Q: The target is a tRNA methyltransferase from Bacillaceae, or possibly one domain of it: MILFQKIINQKLNNISVEELMQYAKQFNVTIGRAQAVEVVKAMHGQNINIFNQNERKQLLQKISSITSPQTAQQVNQIFQKFTN

The starting design is a 94-residue minibinder: SEEERLAAGAGTPAGRRRLRLYLISRIADAIIRAEALEDKAKRGTRLFKEKRKSGTLSERSARNYRAAIPRFKRMRGQNIARAKRLMRKIKALD

Predicted starting complex, target first:
Amino acid sequence: MILFQKIINQKLNNISVEELMQYAKQFNVTIGRAQAVEVVKAMHGQNINIFNQNERKQLLQKISSITSPQTAQQVNQIFQKFTN
Amino acid sequence: SEEERLAAGAGTPAGRRRLRLYLISRIADAIIRAEALEDKAKRGTRLFKEKRKSGTLSERSARNYRAAIPRFKRMRGQNIARAKRLMRKIKALD
Repeated sequence: MILFQKIINQKLNNISVEELMQYAKQFNVTIGRAQAVEVVKAMHGQNINIFNQNERKQLLQKISSITSPQTAQQVNQIFQKFTN
Repeated sequence: SEEERLAAGAGTPAGRRRLRLYLISRIADAIIRAEALEDKAKRGTRLFKEKRKSGTLSERSARNYRAAIPRFKRMRGQNIARAKRLMRKIKALD
């Protein structure tokens, strides 16, 4: 795994609710605090590699169920800025 | 600063690990902020062009776009430079 990918994955897998809310605001993504708590729970301890297509899709499916398909699409577009 | 406090403890393996984790977190934050700023600059540029073509752009709004877009680009560059400096510090620990 290259250094850039390790850096991004480590942030995501250790992200706090406050950091998630801040990044969502920076990217103009609407998310409630209760939803952010559930997303953090879904990510924490999973060692998700968003640069792996299958793992990324599985995370996005969880995000879609916690928030909405529209929100998950926005998150996918953000992830693609780092994966492409 | 937090980095200076952690650096003071980096004489031990545990202290060095704590400093490395902190630097990694700061690099990630700088990269993510830079990407968000790029989005703002691109969206601002697109909206500015659209409003100019449609004739819906006041002189005040035009001035605001012309000031904001370069500011976002400068802030992006600052975050990229910060990320690069922090990456060099991590490599020096290894």

Where do they meet?

A: The binder's second helix lies across a mostly helical site, where the target's Phe4, Ile7, Tyr23, Phe27 and Phe82 offer nonpolar surface alongside its polar Lys11, Gln26 and Lys81. All structures and outcomes here are computed, not measured.

Q: Call the best design so far the parent. In the second helix, binder Ile32 rests against the target's Tyr23 and Phe27. Can the I32L candidate out-bind the parent?

A: No, it is predicted to fall far short, with no reliable placement on the target. Leucine is just as large and similarly hydrophobic, so isoleucine's branching probably matters to the fit.

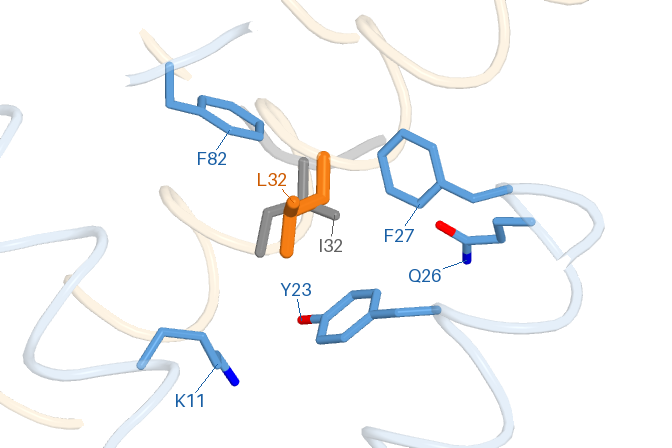
I32L, with the old side chain gray, the new one orange, and target residues including Tyr23, Phe27 and Phe82 blue. Here and below, any dashes link polar atoms that lie close in one sampled model; the text counts only contacts that most of the models share.

Q: Binder Gly44, further along that helix, has no lasting contact with the target. Does G44A make a weaker binder?

A: Not weaker, just about equivalent in the model. Alanine makes no consistent contact either. Binder Ile24 and Ile31 lose touch with target Gln10 and Phe82, respectively, at no evident cost. The parent stays.

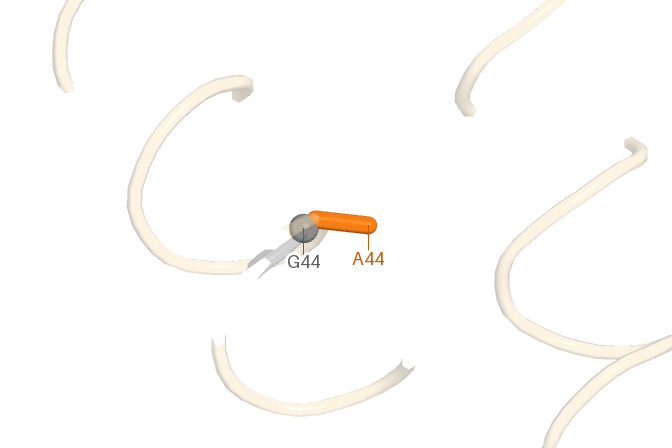
G44A, with no target residue near enough to draw.

Q: Binder Ala36 sits against target Gln26 and Phe27. Does A36Y outperform the parent at binding?

A: No, it is predicted to underperform. Tyrosine touches the same residues, while binder Asp29 gains a salt bridge to target Lys11 but nears the negative Glu19. The bulky ring may shift how the helix sits.

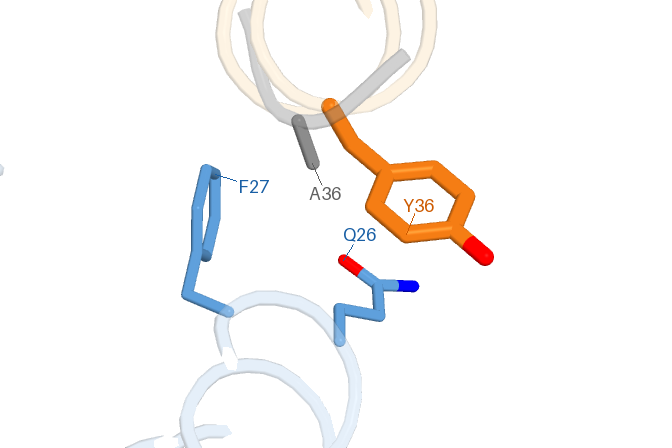
A36Y beside target Gln26 and Phe27.

Q: At that same alanine, does the smaller replacement A36V tighten or loosen the modelled complex?

A: It loosens it greatly. Valine keeps target Phe27 but loses Gln26, and binder Arg26 no longer lies near target Lys11. Valine branches right beside the backbone, which may suit both the helix and this close approach poorly.

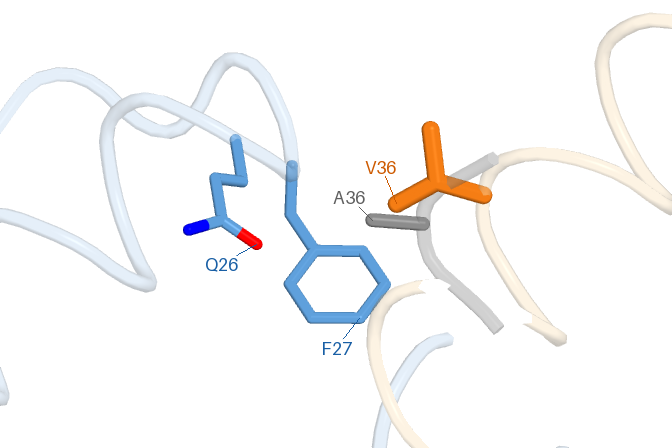
A36V beside target Gln26 and Phe27.

Q: Imagine a candidate differing only by I32N, at the isoleucine touching target Tyr23 and Phe27. How would its affinity compare?

A: Its predicted affinity is far lower, and no convincing bound arrangement emerges. A polar amide is probably a poor substitute for hydrocarbon against those rings.

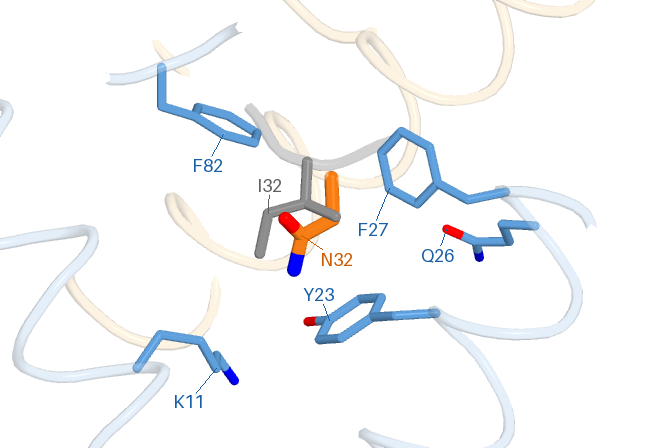
I32N laid onto the parent's pose, near target Tyr23, Phe27 and Phe82.

Q: Can A36R, replacing the alanine next to target Gln26 and Phe27, out-bind the parent?

A: No, it falls far short in the prediction, which cannot place it with confidence. Alanine's compactness seems valuable here, though size alone doesn't explain why tyrosine fares better than valine.

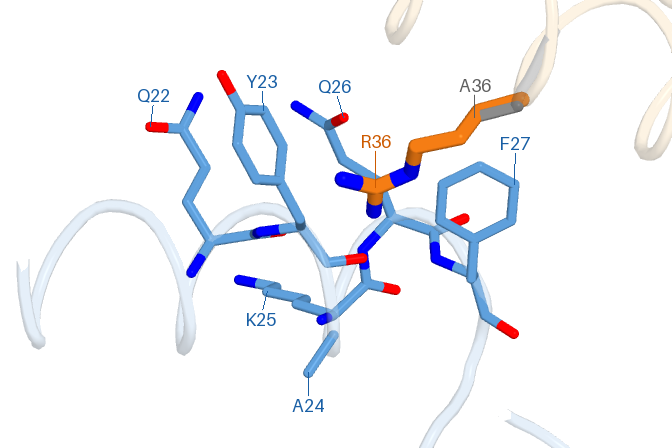
A36R laid onto the parent's pose, beside target residues Gln22 through Phe27.

Q: Binder Lys40, a helical turn onward, only grazes target Gln26. Could you tell me whether K40Q weakens binding?

A: It strengthens predicted binding, in fact, and this candidate becomes the parent. Glutamine also just brushes Gln26, but binder Arg33 now leans on target Tyr23 and hydrogen-bonds to Gln26. The benefit may be indirect, with the loss of a positive charge letting Arg33 settle.

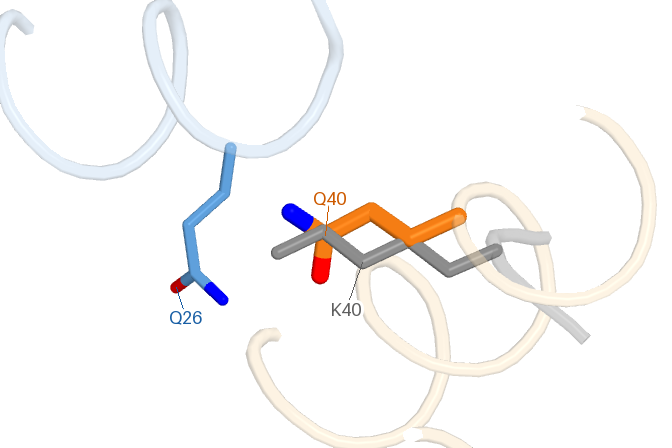
K40Q near target Gln26.

Q: Binder Ala28 nestles against target Ile7 and Lys11. Does A28Q outperform the new parent?

A: No, it underperforms badly in the model and has no dependable pose. There is probably room for a methyl group here but not for glutamine.

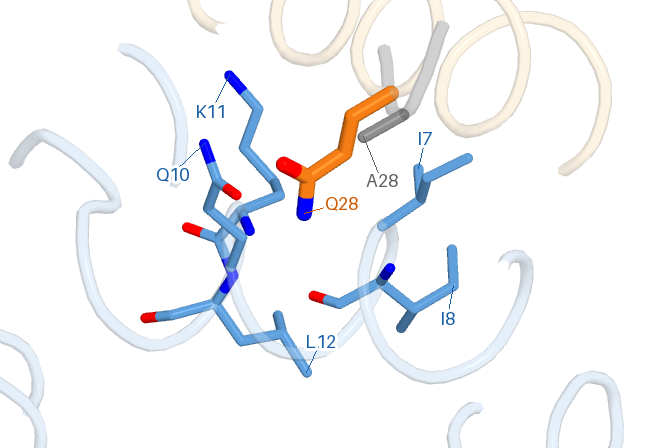
A28Q laid onto the parent's pose, near target Ile7, Ile8, Gln10 and Lys11.

Q: In the parent, Arg33 hydrogen-bonds to target Gln22 and Gln26 and lies against Tyr23. Does R33Q tighten or loosen the complex?

A: Neither; the modelled complex is about as tight, and arginine stays. Glutamine keeps only the hydrogen bond to Gln26, suggesting that this bond matters more than the positive charge.

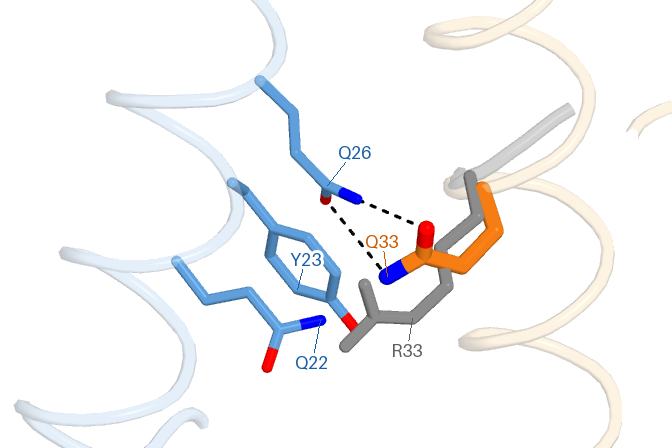
R33Q with target Gln22, Tyr23 and Gln26.

Q: Suppose that arginine is replaced by R33M instead. How would affinity compare?

A: Predicted affinity is lower. Methionine touches target Gln26 without hydrogen-bonding to it, which plausibly explains the drop. Binder Asp29 also pairs with target Lys11 and approaches the like-charged Glu19.

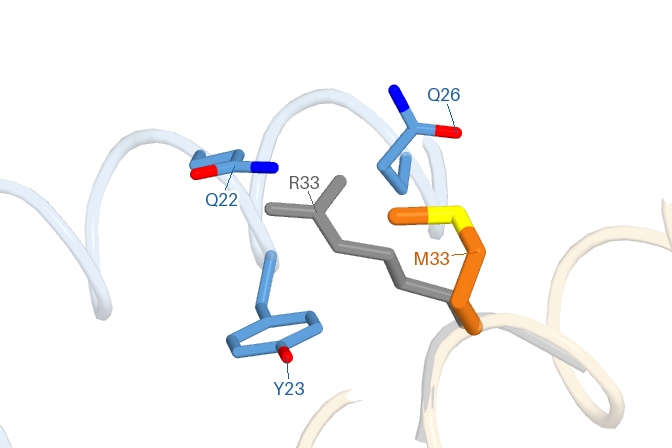
R33M with target Gln22, Tyr23 and Gln26.

Q: Binder Asp39, at one end of the helix's contact stretch, forms a salt bridge with target Lys81. Can D39I out-bind the parent?

A: No, the prediction is a tie, so aspartate remains. Isoleucine lies against target Phe27 and Lys81. Either that packing offsets the lost bridge, or the bridge contributes little.

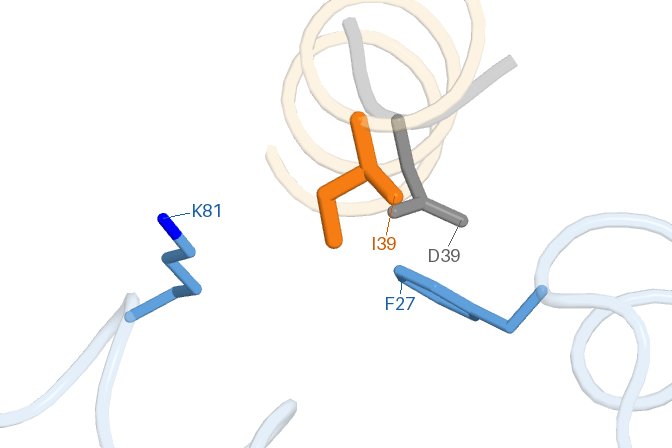
D39I beside target Phe27 and Lys81.

Q: Binder Asp29 hydrogen-bonds to target Tyr23. I wonder whether D29E makes a weaker binder.

A: Yes, a far weaker one by prediction, with no trustworthy docked structure. The charge is unchanged, so the extra methylene probably carries the carboxylate out of position among target Tyr23, Lys11 and Glu19.

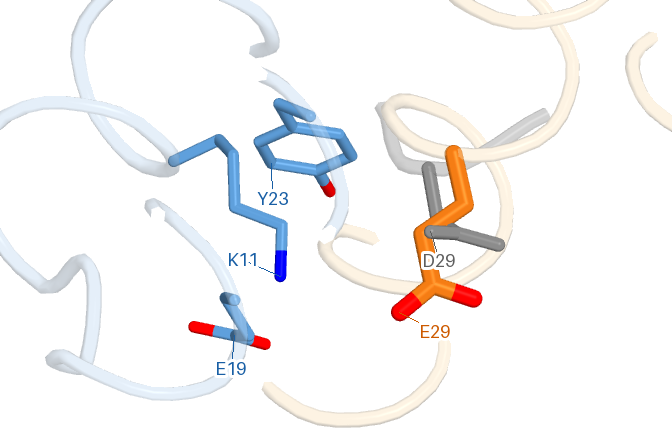
D29E among target Lys11, Glu19 and Tyr23.

Q: Binder Ala36 still meets target Gln26 and Phe27. With K40Q now in place, does A36Y outperform the parent?

A: No, its computed binding is far worse. Tyrosine keeps those neighbors, and binder Asp29 again bridges to target Lys11 while nearing Glu19. Binder Arg33, however, loses its hold on target Gln22, Tyr23 and Gln26, which may be why the replacement costs more in this parent.

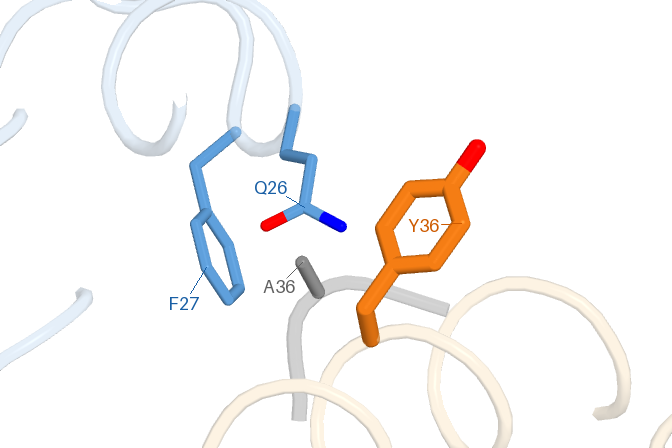
A36Y with target Gln26 and Phe27.

Q: Does D39P, replacing the aspartate paired with target Lys81, tighten or loosen the modelled complex?

A: It loosens it sharply. Proline hardly reaches Lys81, and binder Arg33 loses its hydrogen bond to target Gln26, although binder Gln40 gains one to that residue's backbone. Proline lacks the backbone hydrogen that a helix uses for bonding, so it likely distorts this one.

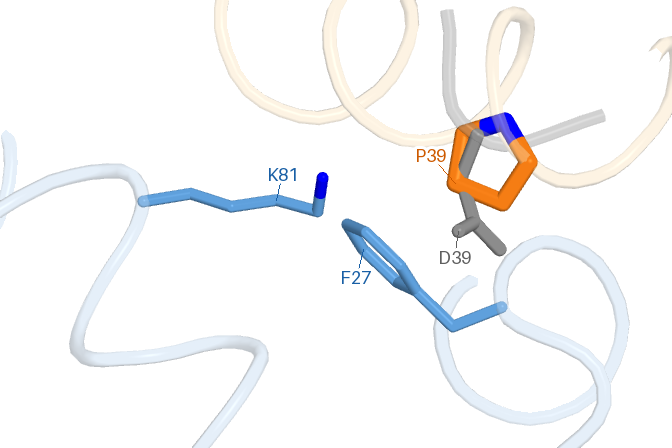
D39P beside target Phe27 and Lys81.

Q: Picture a candidate with only D39G, removing that salt-bridging side chain altogether. How would its affinity compare?

A: Expected affinity is roughly unchanged, and the parent stays. Glycine makes no persistent contact, while binder Glu35 settles against target Lys81. The salt bridge looks dispensable, which points to the backbone as proline's problem.

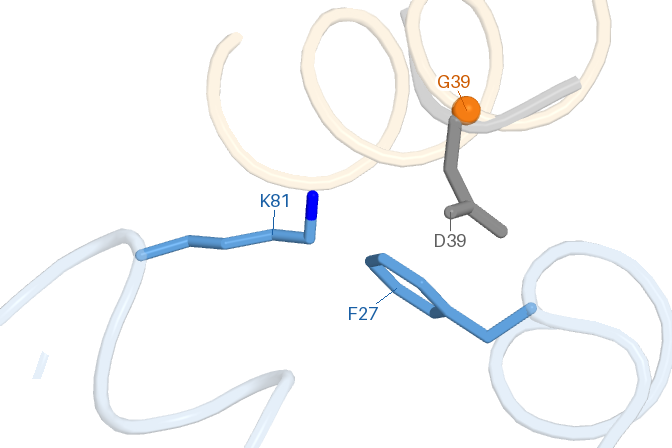
D39G beside target Phe27 and Lys81.

Q: Toward the other end of the interface, binder Ile27 touches target Ile7. Can I27L out-bind the parent?

A: Yes, it is predicted to, and it becomes the parent, carrying I27L+K40Q. Leucine still meets Ile7. Binder Glu35 gains contact with target Lys81, while binder Ile31 and Met87 part from target Phe82 and Leu3, respectively. These changes don't clearly explain the gain, though leucine's greater preference for helices may contribute.

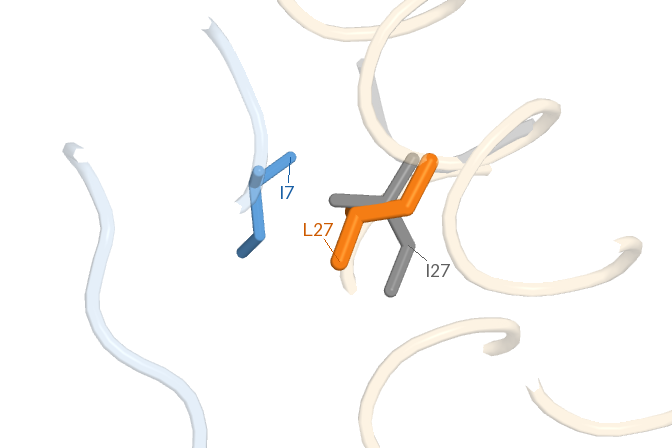
I27L against target Ile7.

Q: Nearby, binder Ser25 hydrogen-bonds to target Lys11. Might S25T make the binder weaker?

A: Yes, weaker in the model. Threonine only skims Lys11, though binder Gln40 gains packing against target Gln26. The added methyl may turn the hydroxyl away from its partner.

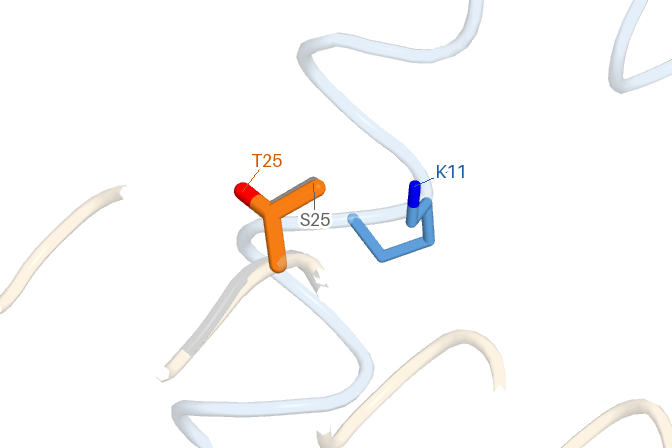
S25T near target Lys11.

Q: Binder Arg33 still bonds to target Gln22 and Gln26 and rests on Tyr23. Does R33Y outperform the parent?

A: No, it is predicted to bind less well. Tyrosine lies against the same residues but makes none of the hydrogen bonds. Binder Arg26 and Asp29 gain salt bridges to target Glu19 and Lys11, respectively, and binder Asp39 presses against target Lys81, while Asp29 loses its packing with target Tyr23. As with methionine, the missing bond to Gln26 is a likely cause.

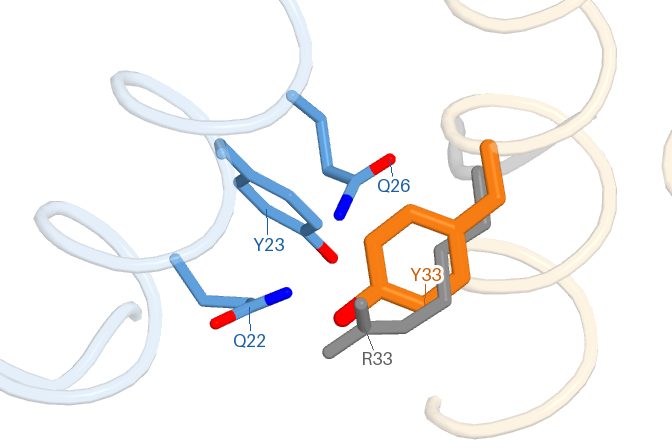
R33Y with target Gln22, Tyr23 and Gln26.

Q: Which candidate ranks highest overall?

A: I27L+K40Q, which has a confidently modelled interface and is predicted to bind far better than the start: SEEERLAAGAGTPAGRRRLRLYLISRLADAIIRAEALEDQAKRGTRLFKEKRKSGTLSERSARNYRAAIPRFKRMRGQNIARAKRLMRKIKALD

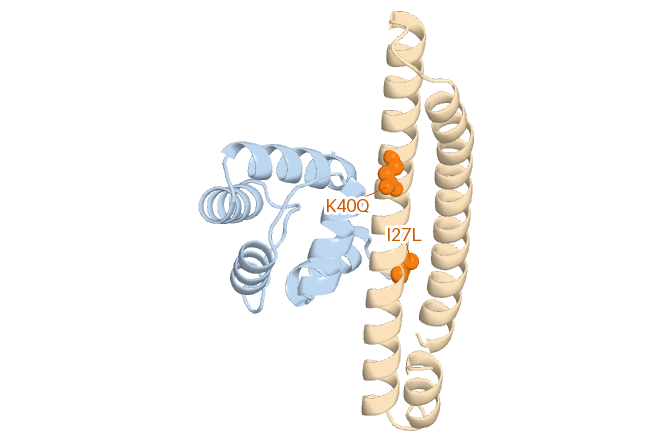
The whole complex, with the target pale blue, the binder pale orange and the I27L+K40Q side chains as orange spheres.

Q: So what does this target want from a binder?

A: The predictions favor a helix with a closely fitted nonpolar face. Binder Ile24, Leu27 and Ala28 cover target Ile7, binder Ile31 meets target Phe4, binder Ile32 meets target Tyr23 and Phe82, and binder Glu35 and Ala36 lie against target Phe27. Positions 24, 31 and 35 are not varied, so their preferences remain open. Leucine is favored over isoleucine at 27, the reverse holds at 32, and small alanine suits both 28 and 36.

Around that face, the predictions favor well-placed hydrogen bonds: binder Ser25 to target Lys11, binder Asp29 to target Tyr23, and arginine or glutamine at 33 to target Gln26. Neutral glutamine is preferred to lysine at 40. Binder position 39 tolerates isoleucine or glycine, and 44 tolerates alanine.

In the binder, they disfavor larger side chains at 28 or 36, a polar amide at 32, threonine at 25, a longer acid at 29, packing in place of hydrogen bonding at 33, and proline within the helix at 39.